# Mutating a minibinder against an acyl-CoA dehydrogenase/oxidase domain protein

The target is an acyl-CoA dehydrogenase/oxidase C-terminal domain-containing protein from Actinomycetota, or possibly one domain of it.

Target sequence: MAVRKPSWRSTTCGSRPNVLLAGNPGDTEAFKTLLAHLNHERCGNAAMCLGAAQGALEYAIRYMNERVIGGRPLADLQGLQWKIADMATQLDGARLLLYRAVAMAGSHGTPPALETAMAKTAANLAAKFVCDEAIQLLGGYGYSREYPVERAYRDIRGLCIGAGTVEVQRNYIGTNLLRGRTPAGGAWRNPLQ

Starting binder sequence: MSEEEKKIIKLFEEDEELSKLVGFAYIIAFEMARAMLVAGYPDEEIVEGLKIFVKEYKKRAKQ

The two are predicted to dock like this:
């Protein structure tokens, strides 16, 4: 599968997930229908974040293999290799948490609340990390900001607010675990029993 | 390439609107399709959901 060169020249100021999820006028019903296909708005939010981060990571990898400084591609620099490894690892970890939640829900089912909160938190944080690192990589080596990674980053920041902020998800996760409610789909023992 | 990836690529290629996706829109739609496939949605519902996403994404990109 090949990713074509993007030609995004638009703004992202209209990408406010809270507007859609709060039932504001316009396309709220269409977007709710899309999110229902992903079992819950938090799972859809997580999927969109993972997709944007995947695009940023792939773009950074391609850039590192094409950009030559000092006669060698950036891909030869160990410090940048480690950054790519960290980005990929966090992204895949968040992806697997999402797959757990949606698989437990099935089509049209209600995803489990604790697993979904964990998936959204992981996806939002991983996406911010991946896109921030990709932007710094591109900017630090003189790459033009015309490419769409910065737009993806702005979209992710909006998604991190939508469907409940990361702080809201952290509160939910923390309070449930501290009260002995553990993820059903994991290998957790209940530490309070 | 996994069988899931081959299936998703085919869904995109066989739909006139989805076959036109490029760049980040394609990658995001692909990730959403994979999540729906993992959830067990049938092909036609995956395509329907992706078309809604494409319409909303394009509308926001013009603002």
């Amino acid at each position: 599968m090949a990713v074509r060169k993007p030609s995004w020249r638009s703004t992202t100021c209209g990408s406010r997930p809270n507007v859609l999820l709060a039932g504001n006028p316009g396309d709220t019903e269409a977007f709710k229908t899309l999110l229902a296909h992903l079992n819950h708005e938090r799972c859809g939010n997580a999927a969109m974040c993972l997709g944007a981060a995947q695009g940023a990571l792939e773009y950074a990898i391609r850039y590192m293999n094409e950009r030559v400084i000092g006669g060698r591609p950036l891909a030869d620099l160990q410090g940048l290799q480690w950054k790519i490894a960290d980005m990929a690892t966090q992204l895949d970890g968040a992806r697997l948490l999402l797959y757990r939640a949606v698989a437990m829900a099935g089509s049209h089912g209600t995803p489990p609340a604790l697993e979904t909160a964990m998936a959204k938190t992981a996806a939002n944080l991983a996406a911010k990390f991946v896109c921030d690192e990709a932007i710094q990589l591109l900017g630090g080596y003189g790459y033009s900001r015309e490419y769409p990674v910065e737009r993806a980053y702005r979209d992710i920041r909006g998604l991190c607010i939508g469907a409940g902020t990361v702080e809201v998800q952290r509160n939910y996760i923390g309070t449930n675990l501290l009260r002995g409610r553990t993820p059903a789909g994991g290998a957790w023992r209940n530490p309070l029993q | 390439m996994s069988e899931e990836e081959k299936k998703i690529i085919k869904l995109f290629e066989e739909d006139e609107e989805l076959s036109k996706l490029v760049g980040f829109a394609y990658i995001i739609a692909f990730e959403m399709a994979r999540a729906m496939l993992v959830a067990g949605y049938p092909d036609e519902e995956i395509v329907e959901g992706l078309k809604i996403f494409v319409k909303e994404y394009k509308k926001r990109a013009k603002q």

Nothing here has been assayed: every structure and every effect on binding is a model's prediction.

## I52N and A61S

Q: Binder I52 rests against target A30, T33 and L34, while binder A61 has no steady contact. Where does the I52N/A61S mutant stand relative to the current lead, the starting design?

A: About level in predicted binding, so neither mutation is kept. The pose shifts, binder N52 loses those contacts, and binder S61 forms a backbone hydrogen bond with target R151. The isoleucine may contribute little, or the new bond may compensate.

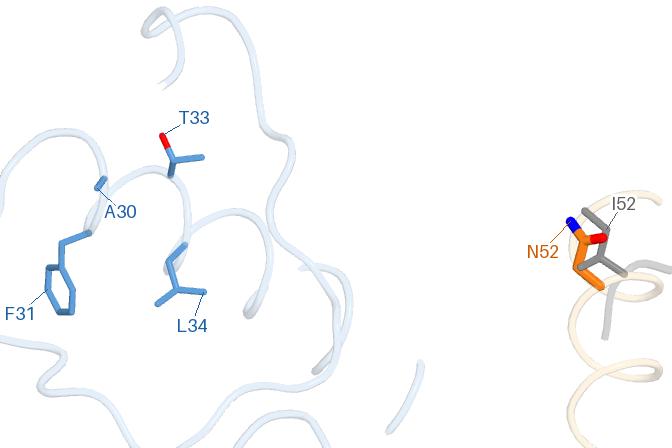
I52N near target A30, F31, T33 and L34, with the old side chain gray, the new one orange and target residues blue. These views use one predicted model apiece and draw its polar contacts as dashes; a bond that most other predictions lack is treated as absent in the text.

## A35Q

Q: Binder A35 lightly brushes target L38, A47, L98, Y99 and V102. Should the A35Q mutant bind worse than the current lead?

A: Yes, it is predicted to bind far worse and is dropped. It cannot be placed reliably on the target. A polar amide probably suits this greasy hollow poorly.

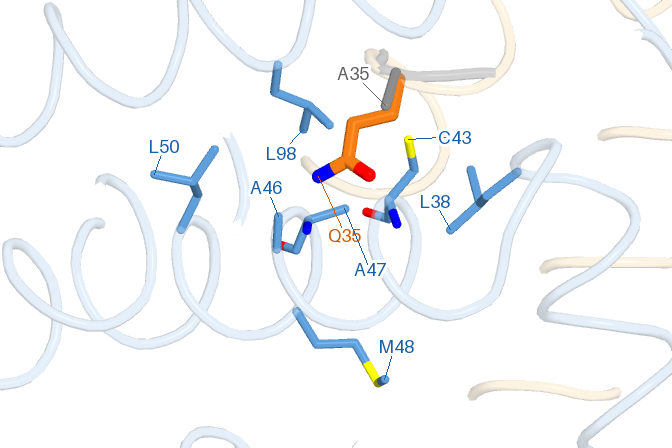
A35Q laid onto the earlier pose, near target L38, A47, L50 and L98.

## Y41F and E45D

Q: In the binder's loop, Y41 hydrogen-bonds to target N39 and the backbone of A36, H37 and H108. Binder E45 also bonds to target H108. Would Y41F with E45D mature affinity?

A: No, predicted affinity erodes sharply, and the pair is discarded. No dependable pose emerges. Phenylalanine lacks the hydrogen-bonding hydroxyl and aspartate has a shorter reach, so either could undo this polar network.

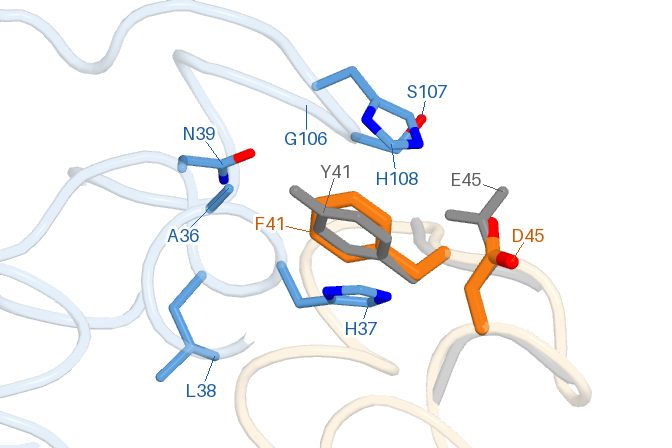
Y41F and E45D laid onto the earlier pose, near target A36, H37, N39 and H108.

## F53Q

Q: F53, on the binder's third helix, leans on target L34. Does binding survive F53Q intact?

A: No, modelled binding weakens greatly, so phenylalanine stays. The mutant's placement is uncertain. The ring may both cover the target's leucine and support the binder's core, jobs that glutamine would do poorly.

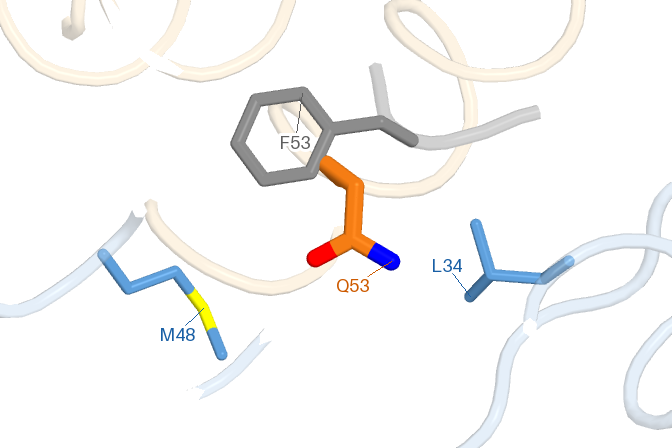
F53Q beside target L34 and M48.

## K62L

Q: Binder K62, near the chain's end, makes no lasting contact with the target. How does the K62L mutant compare with the current lead?

A: It falls far behind in predicted binding and is set aside. No trustworthy pose is found, and the contacts do not explain the loss.

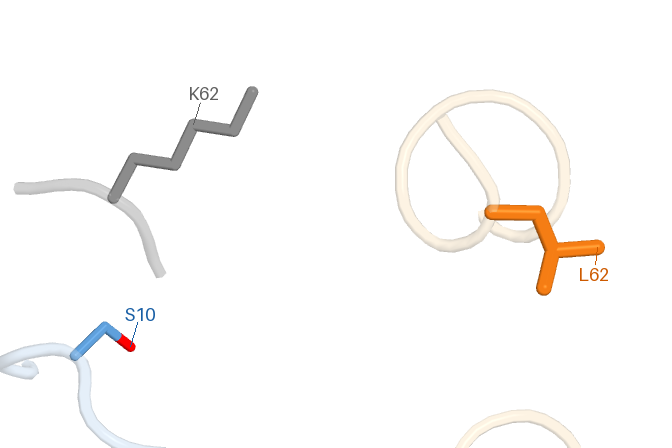
K62L laid onto the earlier pose, near target S10.

## I28A, K59R and A61P

Q: Binder I28 sits against target M48, G51 and A52, binder K59 forms a salt bridge with target D27, and binder A61 has no steady partner. Should I28A, K59R and A61P together weaken binding?

A: Yes, the predicted loss is large, and none is kept. The pose is unresolved. Alanine could leave a cavity and proline could disturb the helix end, but their effects cannot be separated from each other or from K59R.

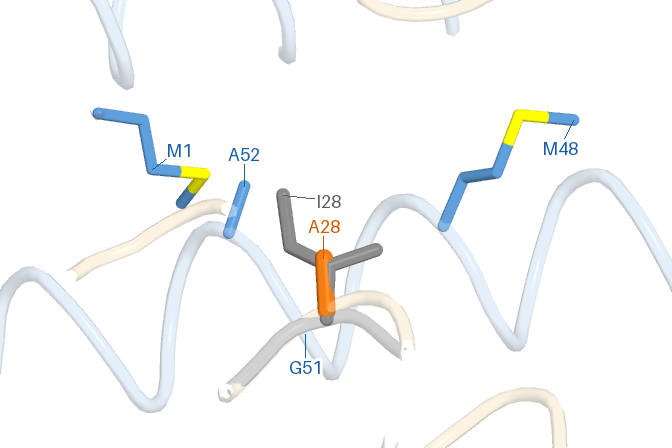
I28A near target M48, G51 and A52.

## F24L and A35Y

Q: Binder F24 nestles among target A52, G55, A56, P148, V149 and A152, while binder A35 grazes the hollow around target L38 and V102. Would F24L with A35Y count as affinity maturation?

A: No, computed affinity erodes, and the current lead stands. In a shifted pose, binder L24 reaches only target R151 and A152, while binder Y35 meets target L38, C43, G44, A47, L98 and V102. Leucine may underfill its site, or the tyrosine's bulk may displace the binder.

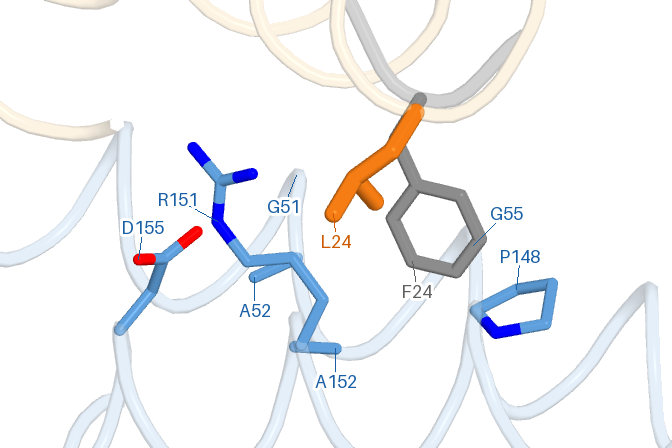
F24L among target A52, G55, P148, R151 and A152.

## G40Y, Y41F and R60E

Q: Binder G40 and R60 skim target S107 and L20, respectively, and binder Y41 makes its hydrogen bonds around target H37 and H108. Does binding come through G40Y, Y41F and R60E intact?

A: No, it is predicted to weaken severely, and all three are rejected. The mutant finds no convincing placement. The missing hydroxyl is again a suspect, though the loop may also need glycine's flexibility, and the charge reversal could contribute.

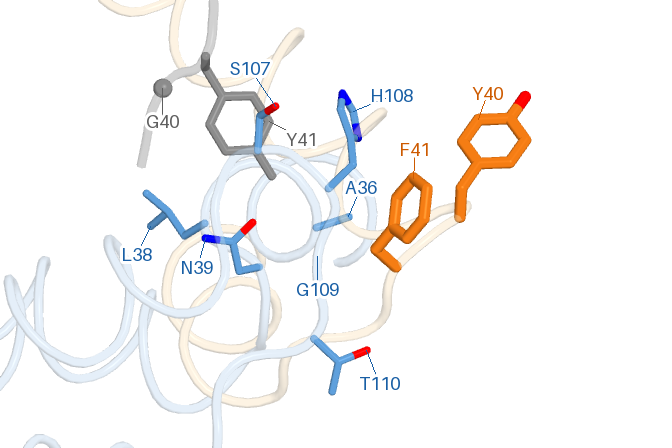
G40Y and Y41F laid onto the earlier pose, near target N39, S107 and H108.

## I27N and G49D

Q: Binder I27 lies against target Q54 and G55, and binder G49 only just reaches target L34 and H37. Where does the I27N/G49D mutant stand against the current lead?

A: Ahead in predicted binding, so it becomes the current lead. The pose shifts, and binder N27 touches target G51 and G55 while hydrogen-bonding to target E58. Binder D49 now contacts target H37. The gain could come from the new polar pairing, from filling space that glycine leaves empty, or from both.

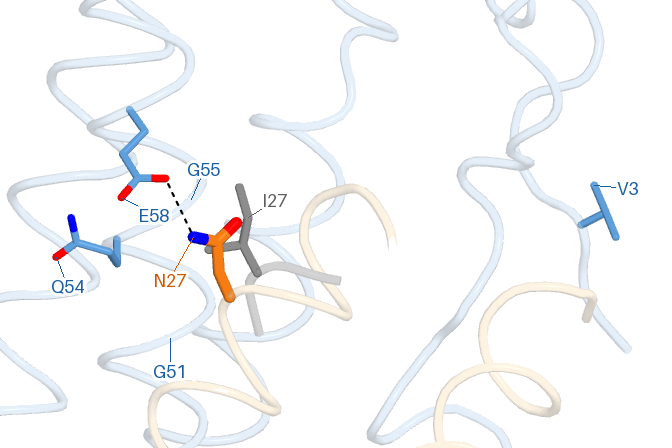
I27N near target G51, Q54, G55 and E58.

## V38K, F53Y and E56D

Q: Binder V38 contacts target Y99, V102 and A103, binder F53 meets target L34, and binder E56 grazes target A30. Should the V38K/F53Y/E56D mutant bind worse than the current lead?

A: Yes, far worse by prediction, so it is dropped. The binder moves: its K38 retains only target Y99, its Y53 has no steady contact, its D56 brushes target S15, and its F24 loses part of its site. Adding a charge or a hydroxyl at nonpolar contacts is a plausible cause, though no mutation is isolated.

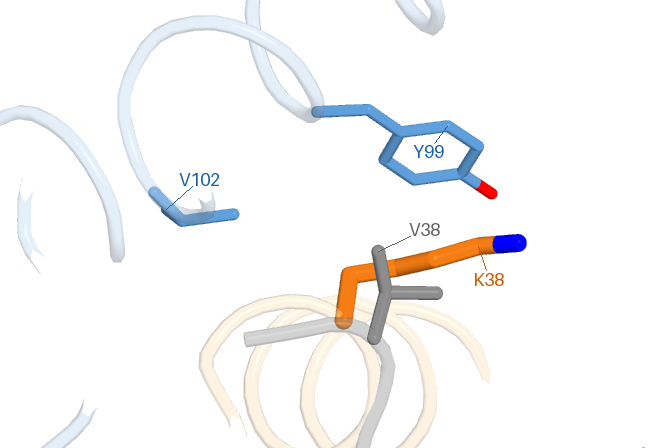
V38K near target Y99 and V102, with the old binder laid onto the new pose.

## E56I

Q: E56, on the binder's third helix, makes only glancing contact with target A30. Is E56I an affinity-maturing mutation?

A: Yes, predicted affinity improves, and the mutation joins the current lead. Binder I56 settles against target A30, F31 and L34, while binder I52 and F53 gain contacts with target L34 and M48, respectively. A branched hydrocarbon likely suits this nonpolar patch better than a carboxylate does.

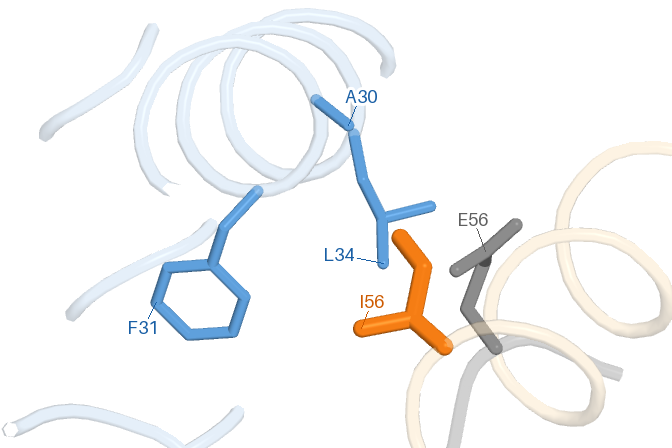
E56I beside target A30, F31 and L34.

## E31R and A39G

Q: Binder E31 touches target L50 and G51 and forms a salt bridge with target R95. Binder A39 touches target V102 and shares a backbone hydrogen bond with target S107. Does binding survive E31R with A39G?

A: No, modelled binding drops steeply, and neither is kept. No reliable pose results. Arginine would probably repel target R95, and glycine may loosen the end of the binder's second helix.

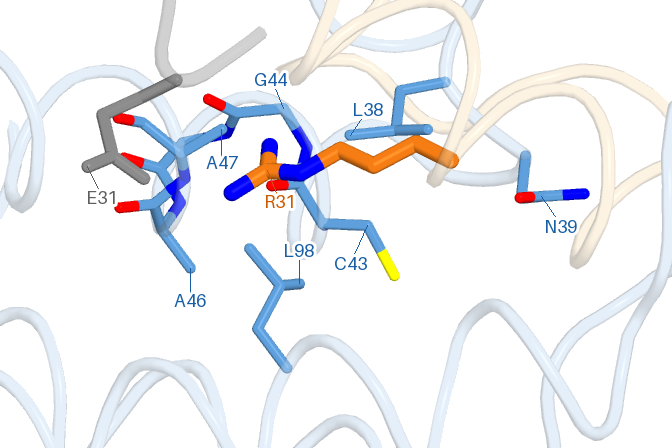
E31R laid onto the earlier pose, near target L38, C43, A47 and L98.

## E31Q

Q: Binder E31, beside target L50 and G51 and paired with target R95, now changes alone to glutamine. Where does E31Q stand relative to the current lead?

A: Behind in predicted binding, so glutamate stays. Binder Q31 keeps target G51 and hydrogen-bonds to target R95, but loses target L50. Because the two side chains are similar in shape, the charge itself appears to matter.

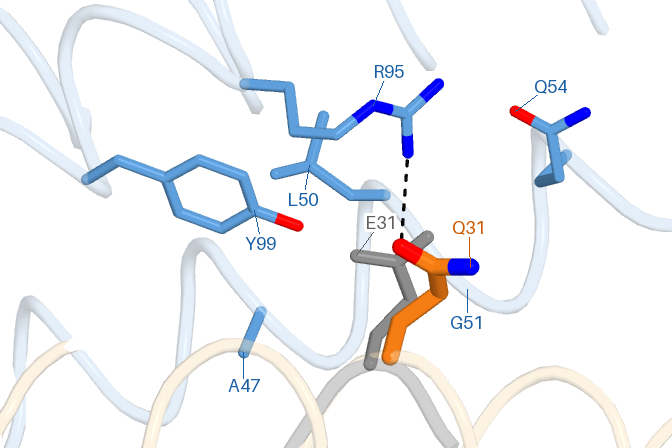
E31Q near target L50, G51 and R95.

## D15L, M32Y and D49V

Q: Binder D15 has no steady target contact, binder M32 touches target L34 and M48, and binder D49 now hydrogen-bonds to target H37. Should the D15L/M32Y/D49V mutant bind worse than the current lead?

A: No, it is expected to bind better, and it becomes the current lead. Binder Y32 fits among target L34, H37, L38, G44, A47 and M48, with hydrogen bonds to the target backbone at L34, L35, H37 and L38. Binder V49 still touches target H37, and binder L15 stays out of contact. The tyrosine, combining a broad ring with a hydroxyl, is a plausible contributor, but it is never tested alone.

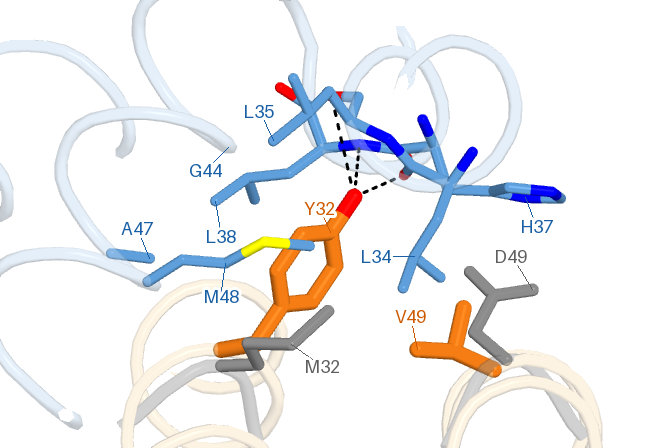
M32Y and D49V near target L34, L35, H37, L38 and M48.

## I52T

Q: Binder I52 now lies against target L34 and H37. Would I52T mature affinity?

A: No, predicted affinity stays roughly flat, and isoleucine is retained. In a shifted pose, binder T52 keeps only target L34. Together with the I52N/A61S result, this suggests a tolerant position.

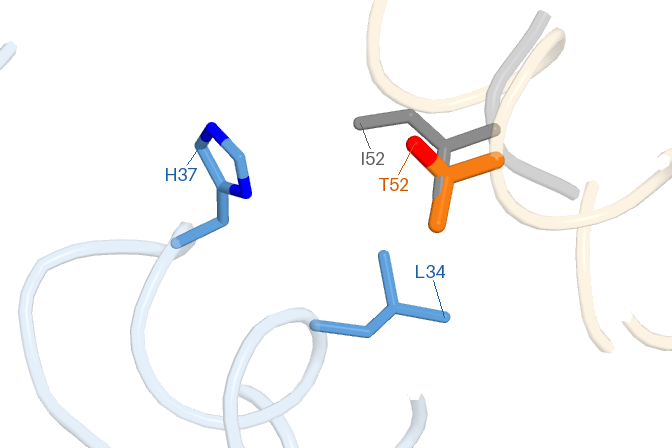
I52T beside target L34 and H37.

## What this target wants from a binder

The best design carries D15L, I27N, M32Y, G49V (by way of aspartate) and E56I. It is predicted to bind far better than the start, with a confidently modelled interface.

Final binder sequence: MSEEEKKIIKLFEELEELSKLVGFAYNIAFEYARAMLVAGYPDEEIVEVLKIFVKIYKKRAKQ

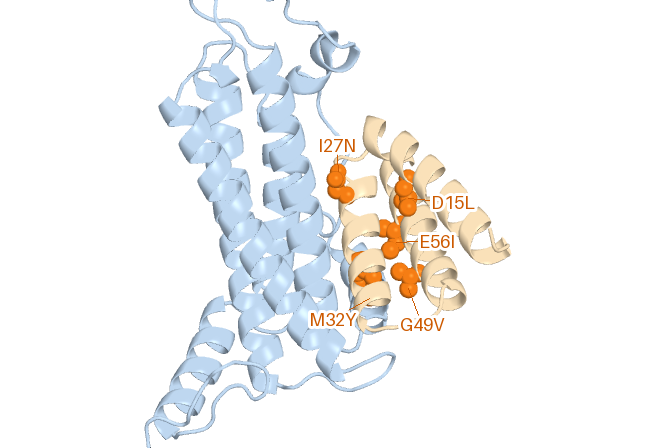
The final complex, with the target pale blue, the binder pale orange and side chains that differ from the start as orange spheres.

The predictions favor a largely nonpolar binder face. F24 fills the site around target A56 and V149, I28 covers target M48 and G51, and V38 meets target Y99 and V102, with a small A35 nearby. On the binder's third helix, F53 and I56 cover target F31, L34 and M48, and V49 meets target H37.

They also favor matched polar groups: a negative charge at binder 31 for target R95, an amide at binder 27 for target E58, and tyrosines at binder 32 and 41 that reach the target's backbone. The evidence is cleanest for binder positions 31, 35, 53 and 56, each mutated alone; the other preferences rest on combined mutations.

The predictions argue against neutralizing or reversing binder E31, putting polar side chains at binder 35, 38 or 53, and probably removing the hydroxyl of binder Y41. Binder position 52 is forgiving, whereas K62L shows that a residue without steady contacts is not necessarily free to change.